# Designing a minibinder against dihydrofolate reductase

The target is dihydrofolate reductase from Bacteroidales.

Target sequence: MKISIIVAMAENGAIGFRNQLLYHIPEDLKRFKALTIGHTVVMGRNTYLSLPNGALPQRRNIVLSRTIKNITGCDVYVSLEEALHSCSEGEEVFIIGGEKVYRQAIPMVQRIYLTLIKRAPLQADAFFPKISIQQWDMSIKEERDGYSFIQYDRK

Starting binder sequence: EEEDEEEISEEALAILARIFRIARKRVPNFSERDSDRFFSLIASAIRKGATEEELFKLAEAFIKSLQ

Folding the sequences together gives this model.
Amino acid sequence: MKISIIVAMAENGAIGFRNQLLYHIPEDLKRFKALTIGHTVVMGRNTYLSLPNGALPQRRNIVLSRTIKNITGCDVYVSLEEALHSCSEGEEVFIIGGEKVYRQAIPMVQRIYLTLIKRAPLQADAFFPKISIQQWDMSIKEERDGYSFIQYDRK
Amino acid sequence: EEEDEEEISEEALAILARIFRIARKRVPNFSERDSDRFFSLIASAIRKGATEEELFKLAEAFIKSLQ
């Protein structure tokens, strides 16, 4: 089983601006879909609630929640560990947010798909952990106007 | 007697999700902690029979408290 993160963040690591910034990046939505179709996605309850149409089609949706027990189109687990235990040895699992889930997943992740947004403000109260070049190799970087797509692979 | 293990109904989830999306557009840096507090507020009101209008008023008050 391969565990990957997909995350959009500002240059200072802020992830609290995701909704506003991602609204302006249609290419990021296309990339997200292309990477995750046919795979498993894992998200926290609040990330699920932000999805415009509920469960993402054509992929297994796992939602982590202690308060919602059943969600149409999703499998629900109380913890990341239980969710991952339900996954097959040969599959790729994508962590798609939010902050708590990213922090829990980082120690076990082999790849980070990053959208780095250059026009980040300001104030934020949620941050992605520092990506250290001692632990991570930048294998892909694609520059755009105002953002970059970056792929990190764990050394 | 004892309450069935009450799930948020599909209709209630849809309302909650819509309110959530509106709030996140209004507050660009809506944190996970704020999201948890917001969920608890709205879910509790739904269980108590709040109307959609009352839910939007609660949401507006919550958003204002973050600003």

All structures and effects here are computed rather than measured, with each effect judged by comparing the scores of predicted interfaces.

## Mutant 1

What do Arg24→Tyr in the binder's first helix and Asn29→Phe in the following loop do to the starting design?

The mutant is superior by the score and becomes the running best. Tyr24 rests against target Ser50, as the arginine did. Asn29 had no lasting contact, whereas Phe29 meets target Phe17 and Pro121. This added nonpolar contact probably outweighs binder Glu10's lost hydrogen bond to target Thr72.

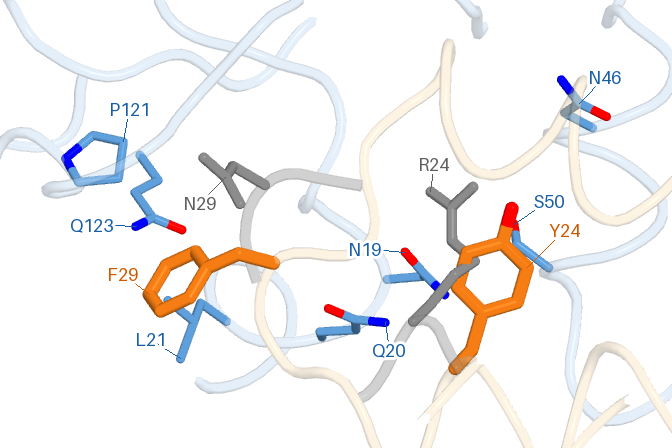
Arg24→Tyr and Asn29→Phe near target Ser50 and Pro121, with old side chains gray, new ones orange and target residues blue. Each close-up shows one of several predicted models, with close polar atoms joined by dashes; the discussion ignores those that don't recur across predictions.

## Mutant 2

How does the binder respond to Glu1→Asp at its N-terminus and Leu16→Ile in the first helix?

Stronger binding is expected, and both substitutions are kept. Position 1 gives up a salt bridge to target Arg66, while Ile16 preserves the packing against target Leu49. The gain may come indirectly, from new backbone hydrogen bonds linking binder Glu32 and Arg33 to target Asp125.

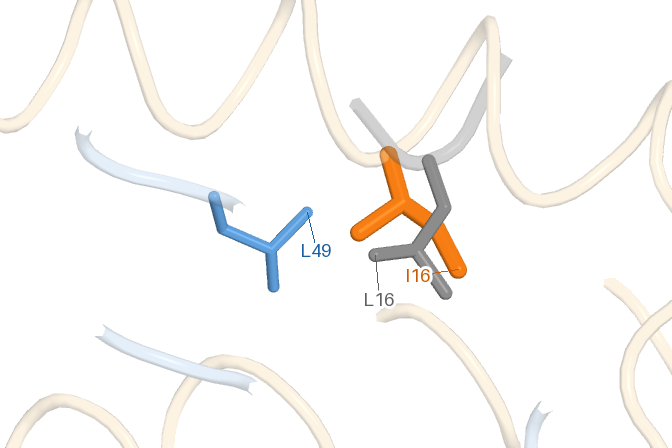
Leu16→Ile beside target Leu49.

## Mutant 3

What happens with Glu5→Asp and Ile8→Val, both in the N-terminal loop?

The score is essentially unchanged, so the running best stands. The shorter acid still pairs with target Arg66. Val8 keeps the backbone hydrogen bond to target Thr67 but loses the packing there, and binder residues 32 and 33 lose their backbone bonds to target Asp125, all at little apparent cost.

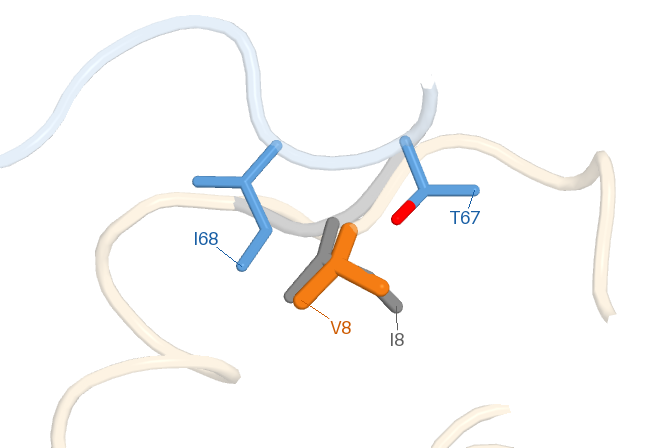
Ile8→Val beside target Thr67 and Ile68.

## Mutant 4

What is the effect of Ala17→Val in the first helix with Asp36→Ser in the second?

Predicted binding stays level, and neither is adopted here. Position 17 only grazes the target with either side chain. Ser36 retains the hydrogen bond to target Asn46 but cannot form aspartate's salt bridge to target Arg45. Binder Glu5 pairs with that arginine instead, perhaps compensating.

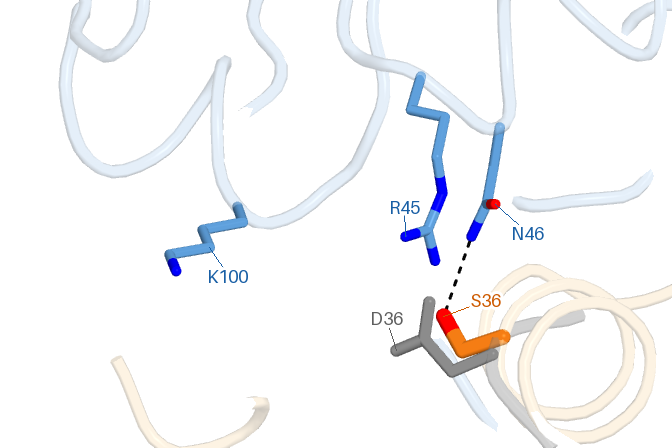
Asp36→Ser with target Arg45, Asn46 and Lys100.

## Mutant 5

How do Tyr24→Trp, Phe29→Thr and Glu32→Gln, spanning the loop between the first two helices, fare?

This mutant is far inferior by the score and is dropped. In the running best, Phe29 lies against target Ile15, Gly16, Leu21, Pro121, Gln123 and Ala124; little Thr29 merely brushes target Gln20. Trp24 loses contact with target Phe17 and Gln20, and Gln32 loses a hydrogen bond to target Glu99. Removing the ring at 29 is plausibly the largest cost.

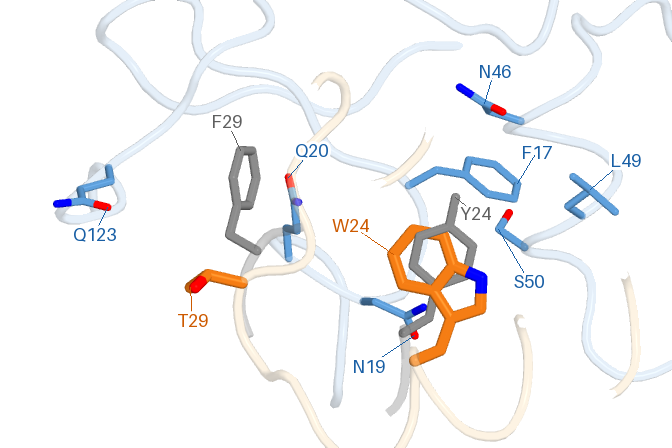
Tyr24→Trp and Phe29→Thr near target Phe17, Gln20 and Ser50.

## Mutant 6

What follows from Glu10→Gln and Phe20→Tyr in the first helix, plus Phe30→Leu in the loop?

A weaker binder is expected, so the running best stays. Gln10 adds a hydrogen bond to the backbone of target Asn70, and Tyr20 still covers target Leu49. Leu30 touches target Phe17, but binder residues 27 and 30 both lose backbone bonds to target Gln20, suggesting that the loop sits less well.

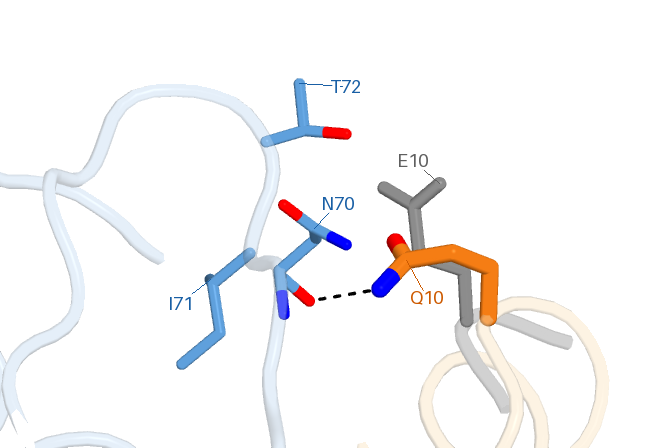
Glu10→Gln with target Asn70, Ile71 and Thr72.

## Mutant 7

Where do Glu3→Gln near the N-terminus, Phe29→Ile in the loop and Arg33→Tyr in the second helix leave the design?

They leave it inferior by the score and are discarded. Position 3 has no regular partner either way. Ile29 keeps only target Gln123 from the ring's broad footprint, and uncharged Tyr33 loses arginine's salt bridge and backbone bond to target Asp125. Either loss could be responsible.

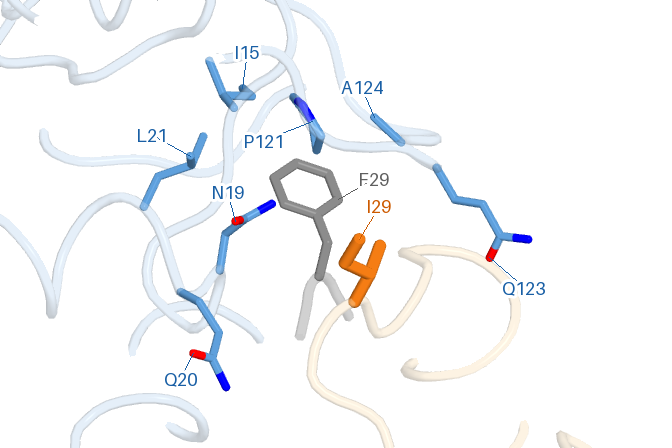
Phe29→Ile near target Ile15, Leu21, Pro121 and Gln123.

## Mutant 8

What comes of Ile8→Phe in the N-terminal loop and Asp36→Tyr in the second helix?

The mutant is expected to bind much more weakly and is set aside. Phe8 loses both the packing and the backbone bond with target Thr67. Tyr36 only skims target Arg45 and Asn46, where aspartate made a salt bridge and a hydrogen bond. Both rings may be too bulky for these close polar contacts.

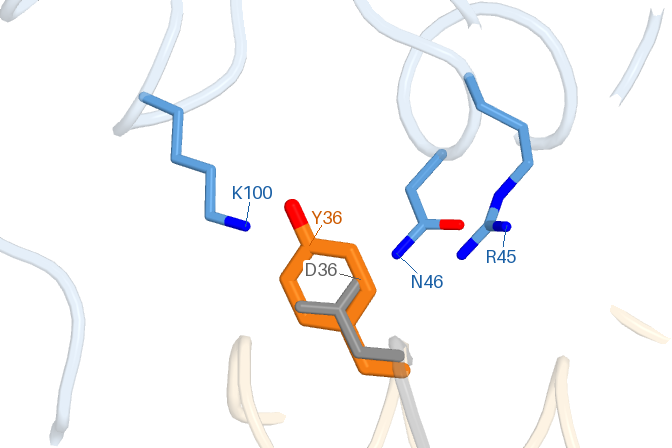
Asp36→Tyr with target Arg45, Asn46 and Lys100.

## Mutant 9

How does the score respond to the loop substitutions Glu3→Ile and Val27→Leu, with Phe39→Ser in the second helix?

It rates the mutant greatly inferior, and the running best holds. Position 3 remains free of the target, while Leu27 loses valine's backbone bond to target Gln20. Phe39 lay across target Arg45 and Leu49. Ser39 hydrogen-bonds to the arginine but leaves that packing behind, probably a poor exchange.

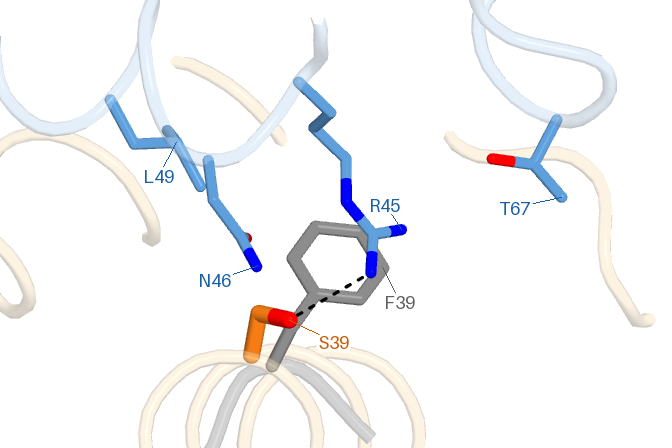
Phe39→Ser with target Arg45 and Leu49.

## Mutant 10

What about Val27→Ala in the loop with Phe39→Asp in the second helix?

This is expected to be a far weaker binder and is not kept. The complex cannot be modelled reliably, so new contacts are unknown. Aspartate might seem a partner for target Arg45, but it would replace a ring with a charge beside nonpolar target Leu49, a likely penalty.

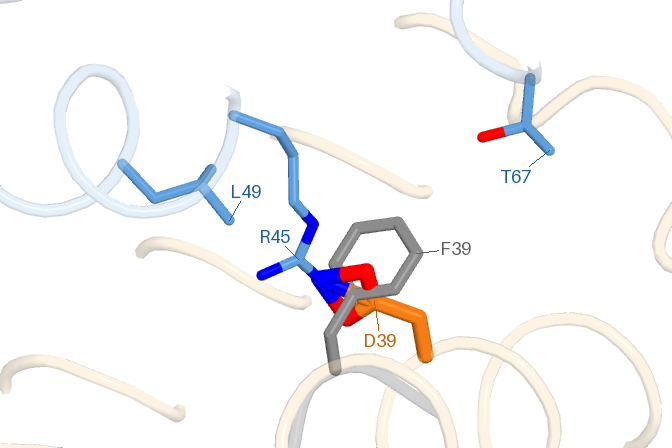
Phe39→Asp near target Arg45, Leu49 and Thr67.

## Mutant 11

What results from Phe29→Tyr and Phe30→Ser in the loop, with Asp36→Ser in the second helix?

The result is markedly inferior by the score, and none is retained. Tyr29 packs only against target Phe17, and Ser30 loses the backbone bond to target Gln20. Ser36 again holds target Asn46 without the salt bridge. Because it was tolerated in mutant 4, the more polar loop is the likelier cause.

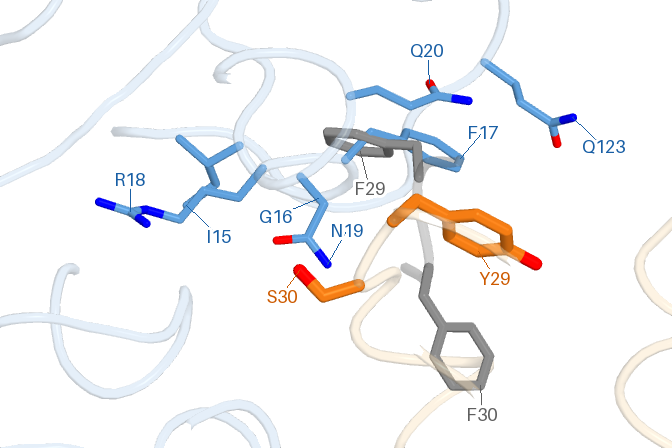
Phe29→Tyr and Phe30→Ser near target Gly16, Phe17 and Gln20.

## Mutant 12

How do Leu13→Ala and Arg21→Glu, both in the first helix, affect the design?

Weaker binding is predicted, leaving the running best in place. Leu13 reached target Ile68 and Ile71, but alanine reaches only Ile68. Arg21 donated hydrogen bonds to the backbone of target Leu51 and Pro52, which a glutamate side chain cannot do. Both losses may contribute.

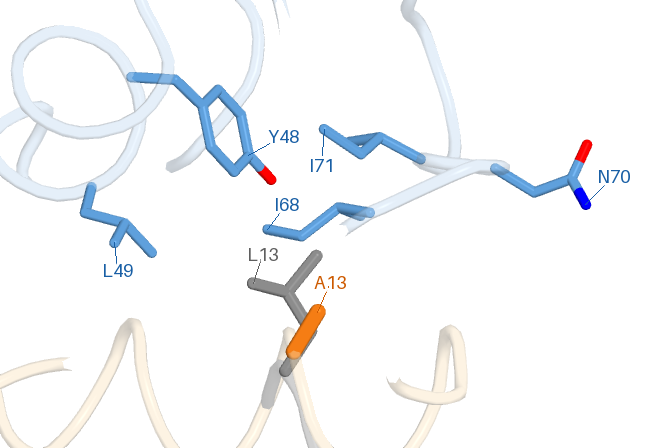
Leu13→Ala near target Ile68 and Ile71.

## Mutant 13

What do Asp4→Glu in the N-terminal loop and Leu13→Lys in the first helix bring?

By the score the mutant is far inferior, and it goes no further. No dependable binding arrangement emerges. Asp4 had no lasting contact, so suspicion falls on Lys13, which would put a charge against the hydrophobic pair of target Ile68 and Ile71.

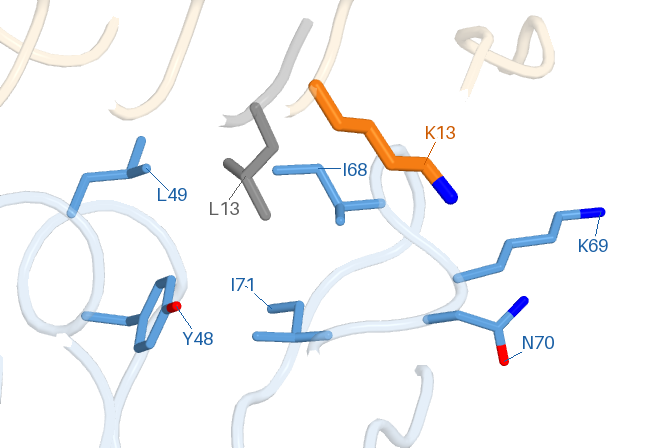
Leu13→Lys near target Tyr48, Leu49, Ile68 and Ile71.

## Mutant 14

What is the outcome of Asp4→Gly and Ile8→Met in the N-terminal loop, with Glu10→Ile in the first helix?

A much weaker binder is expected, and the running best remains. Gly4, like aspartate, has no regular partner. Met8 loses the backbone bond and packing with target Thr67, Ile10 leaves target Asn70, and binder Glu7 leaves target Lys69. The segment seems to peel away from this target loop.

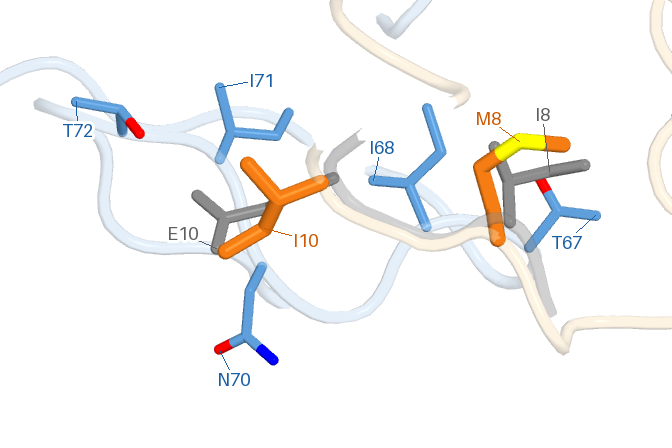
Ile8→Met and Glu10→Ile near target Thr67, Asn70 and Thr72.

## Mutant 15

How do Leu13→Phe, Ala17→Val and Phe20→Tyr, along the first helix, compare with the running best?

The trio is superior by the score and becomes the new running best. Phe13 keeps target Ile68 and Ile71 and adds target Tyr48 and Leu49, spanning a loop and a helix. Val17 makes only glancing contact, and Tyr20 packs against Leu49 as before. Fuller hydrophobic coverage by Phe13 is the likeliest explanation, though no mutant tests it alone.

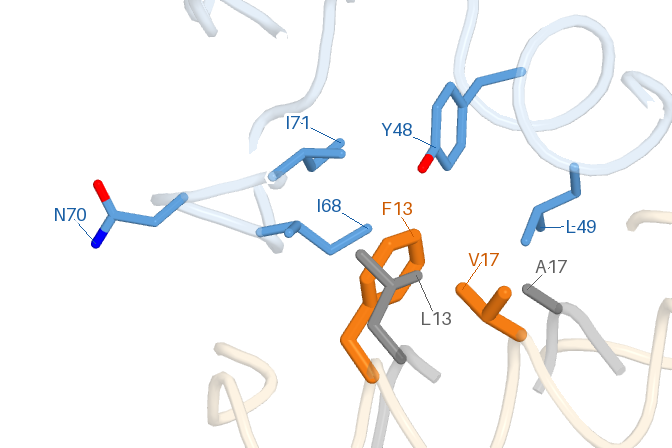
Leu13→Phe and Ala17→Val with target Tyr48, Leu49, Ile68 and Ile71.

## Mutant 16

What happens with the loop substitutions Glu5→Arg and Phe29→Leu, plus Arg33→Thr in the second helix?

The mutant is expected to be a weaker binder and is rejected. Position 5 stays marginal, and Thr33 still hydrogen-bonds to target Asp125. Phe29 now contacts target Gly16, Phe17 and Gln20, of which leucine keeps only Phe17. That smaller footprint may explain the decline.

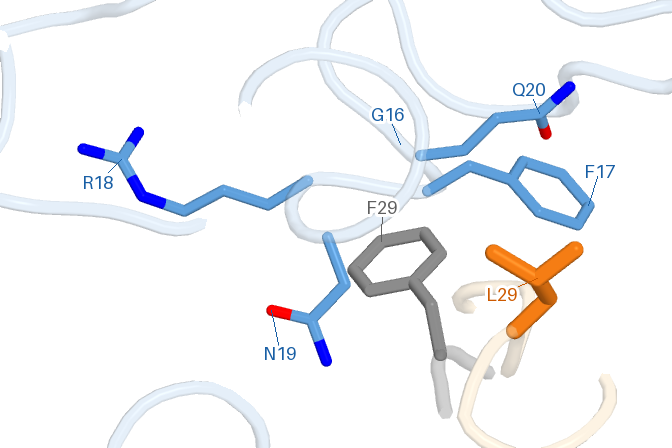
Phe29→Leu near target Gly16, Phe17 and Gln20.

## Mutant 17

How do Glu7→Val, Ile8→Leu and Glu10→Leu, leading into the first helix, perform?

They are inferior by the score and are not carried forward. Their respective contacts with target Lys69, Thr67 and Asn70 all persist, although binder Glu32 loses a hydrogen bond to target Asn46. The contacts offer no clear explanation.

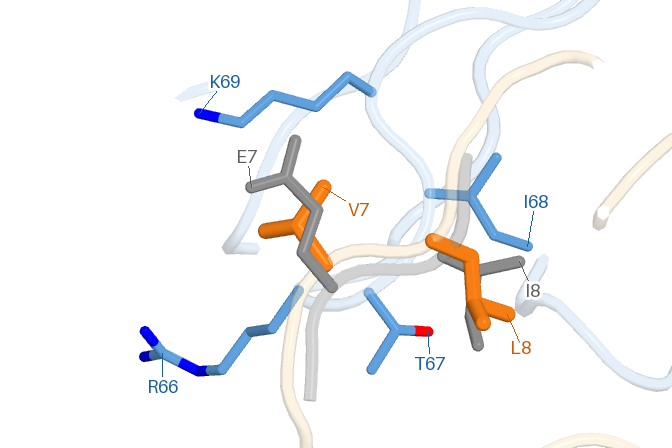
Glu7→Val and Ile8→Leu near target Thr67 and Lys69.

## Mutant 18

What do the loop substitutions Glu2→Leu and Phe29→Met do together with Phe39→Met in the second helix?

Far weaker binding is predicted, so the running best is unchanged. The binder cannot be placed with confidence. Glu2 had no lasting contact, but Phe29 met target Gly16, Phe17 and Gln20, and Phe39 met target Arg45, Leu49 and Ile68. Flexible methionines may be poor stand-ins for two flat, rigid rings.

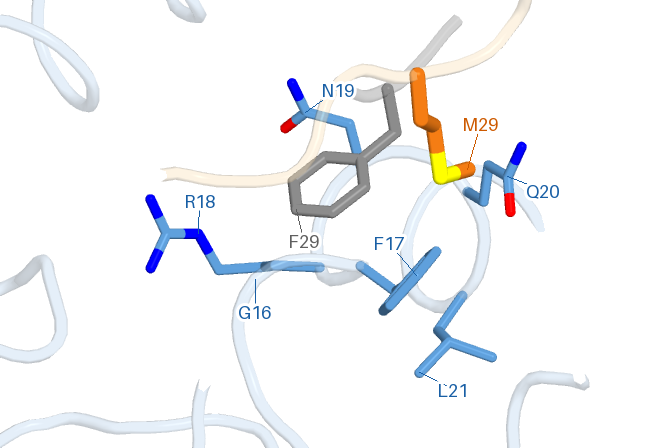
Phe29→Met, laid onto the earlier design's pose, near target Gly16, Phe17 and Gln20.

## Mutant 19

What is the effect of Asp36→Ser and Phe38→Leu in the second helix, with Glu54→Gln in the third?

This mutant is expected to be a stronger binder, and all three are kept. Ser36 holds target Asn46 but drops the salt bridge to target Arg45, while positions 38 and 54 have no steady target partner. Binder Ile16 packs against target Leu49 again, as does binder Phe29 against target Gln123. Since Ser36 gave no gain in mutant 4, a subtle repositioning by the combination may be responsible.

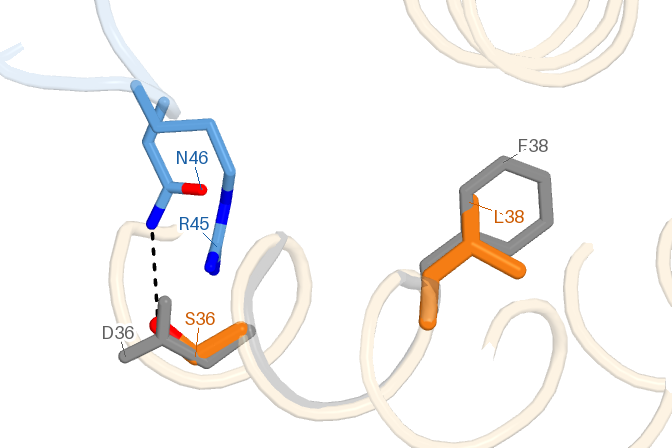
Asp36→Ser and Phe38→Leu near target Arg45 and Asn46.

## What the target wants

Mutant 19 is the overall best, far superior to the start by the score, with a confidently predicted interface. It combines the substitutions of mutants 1, 2, 15 and 19.

Final binder sequence: DEEDEEEISEEAFAIIVRIYRIAYKRVPFFSERDSSRLFSLIASAIRKGATEEQLFKLAEAFIKSLQ

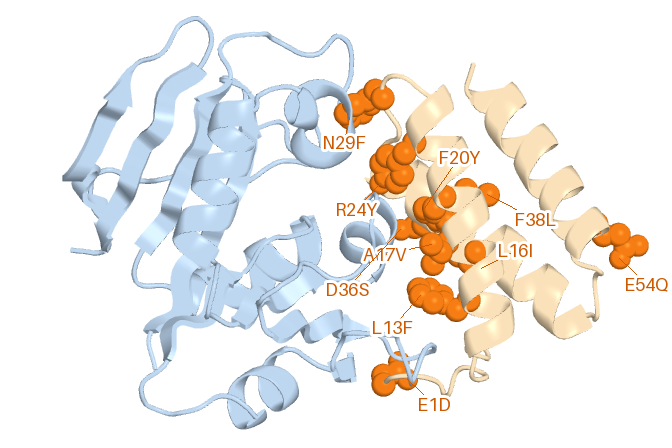
The final complex, with the target pale blue, the binder pale orange and side chains that differ from the start as orange spheres.

The predictions favor a hydrophobic cluster around target Leu49, built from binder Phe13, Ile16, Tyr20 and Phe39, with the two phenylalanines also reaching target Ile68. They also favor phenylalanine at binder position 29, which ends up against target Gln123 and Ala124, alongside Tyr24 on target Asn19 and Ser50. Every mutant replacing Phe29 or Phe39 is inferior, although each carries other substitutions too.

Around these anchors, the predictions favor hydrogen bonds: binder Ile8 to the backbone of target Thr67, binder Arg21 to that of target Pro52, and binder residues 31 to 33 to target Asp125. Target Asn46 is served by binder Glu32, Ser35 and a small polar residue at 36, whose salt bridge appears dispensable.

In the binder, the predictions argue against small or charged side chains at 13 and 39, a bulky ring at 8 or 36, replacing Phe29 or Phe30, and swapping the glutamates at 7 and 10 for hydrophobic residues.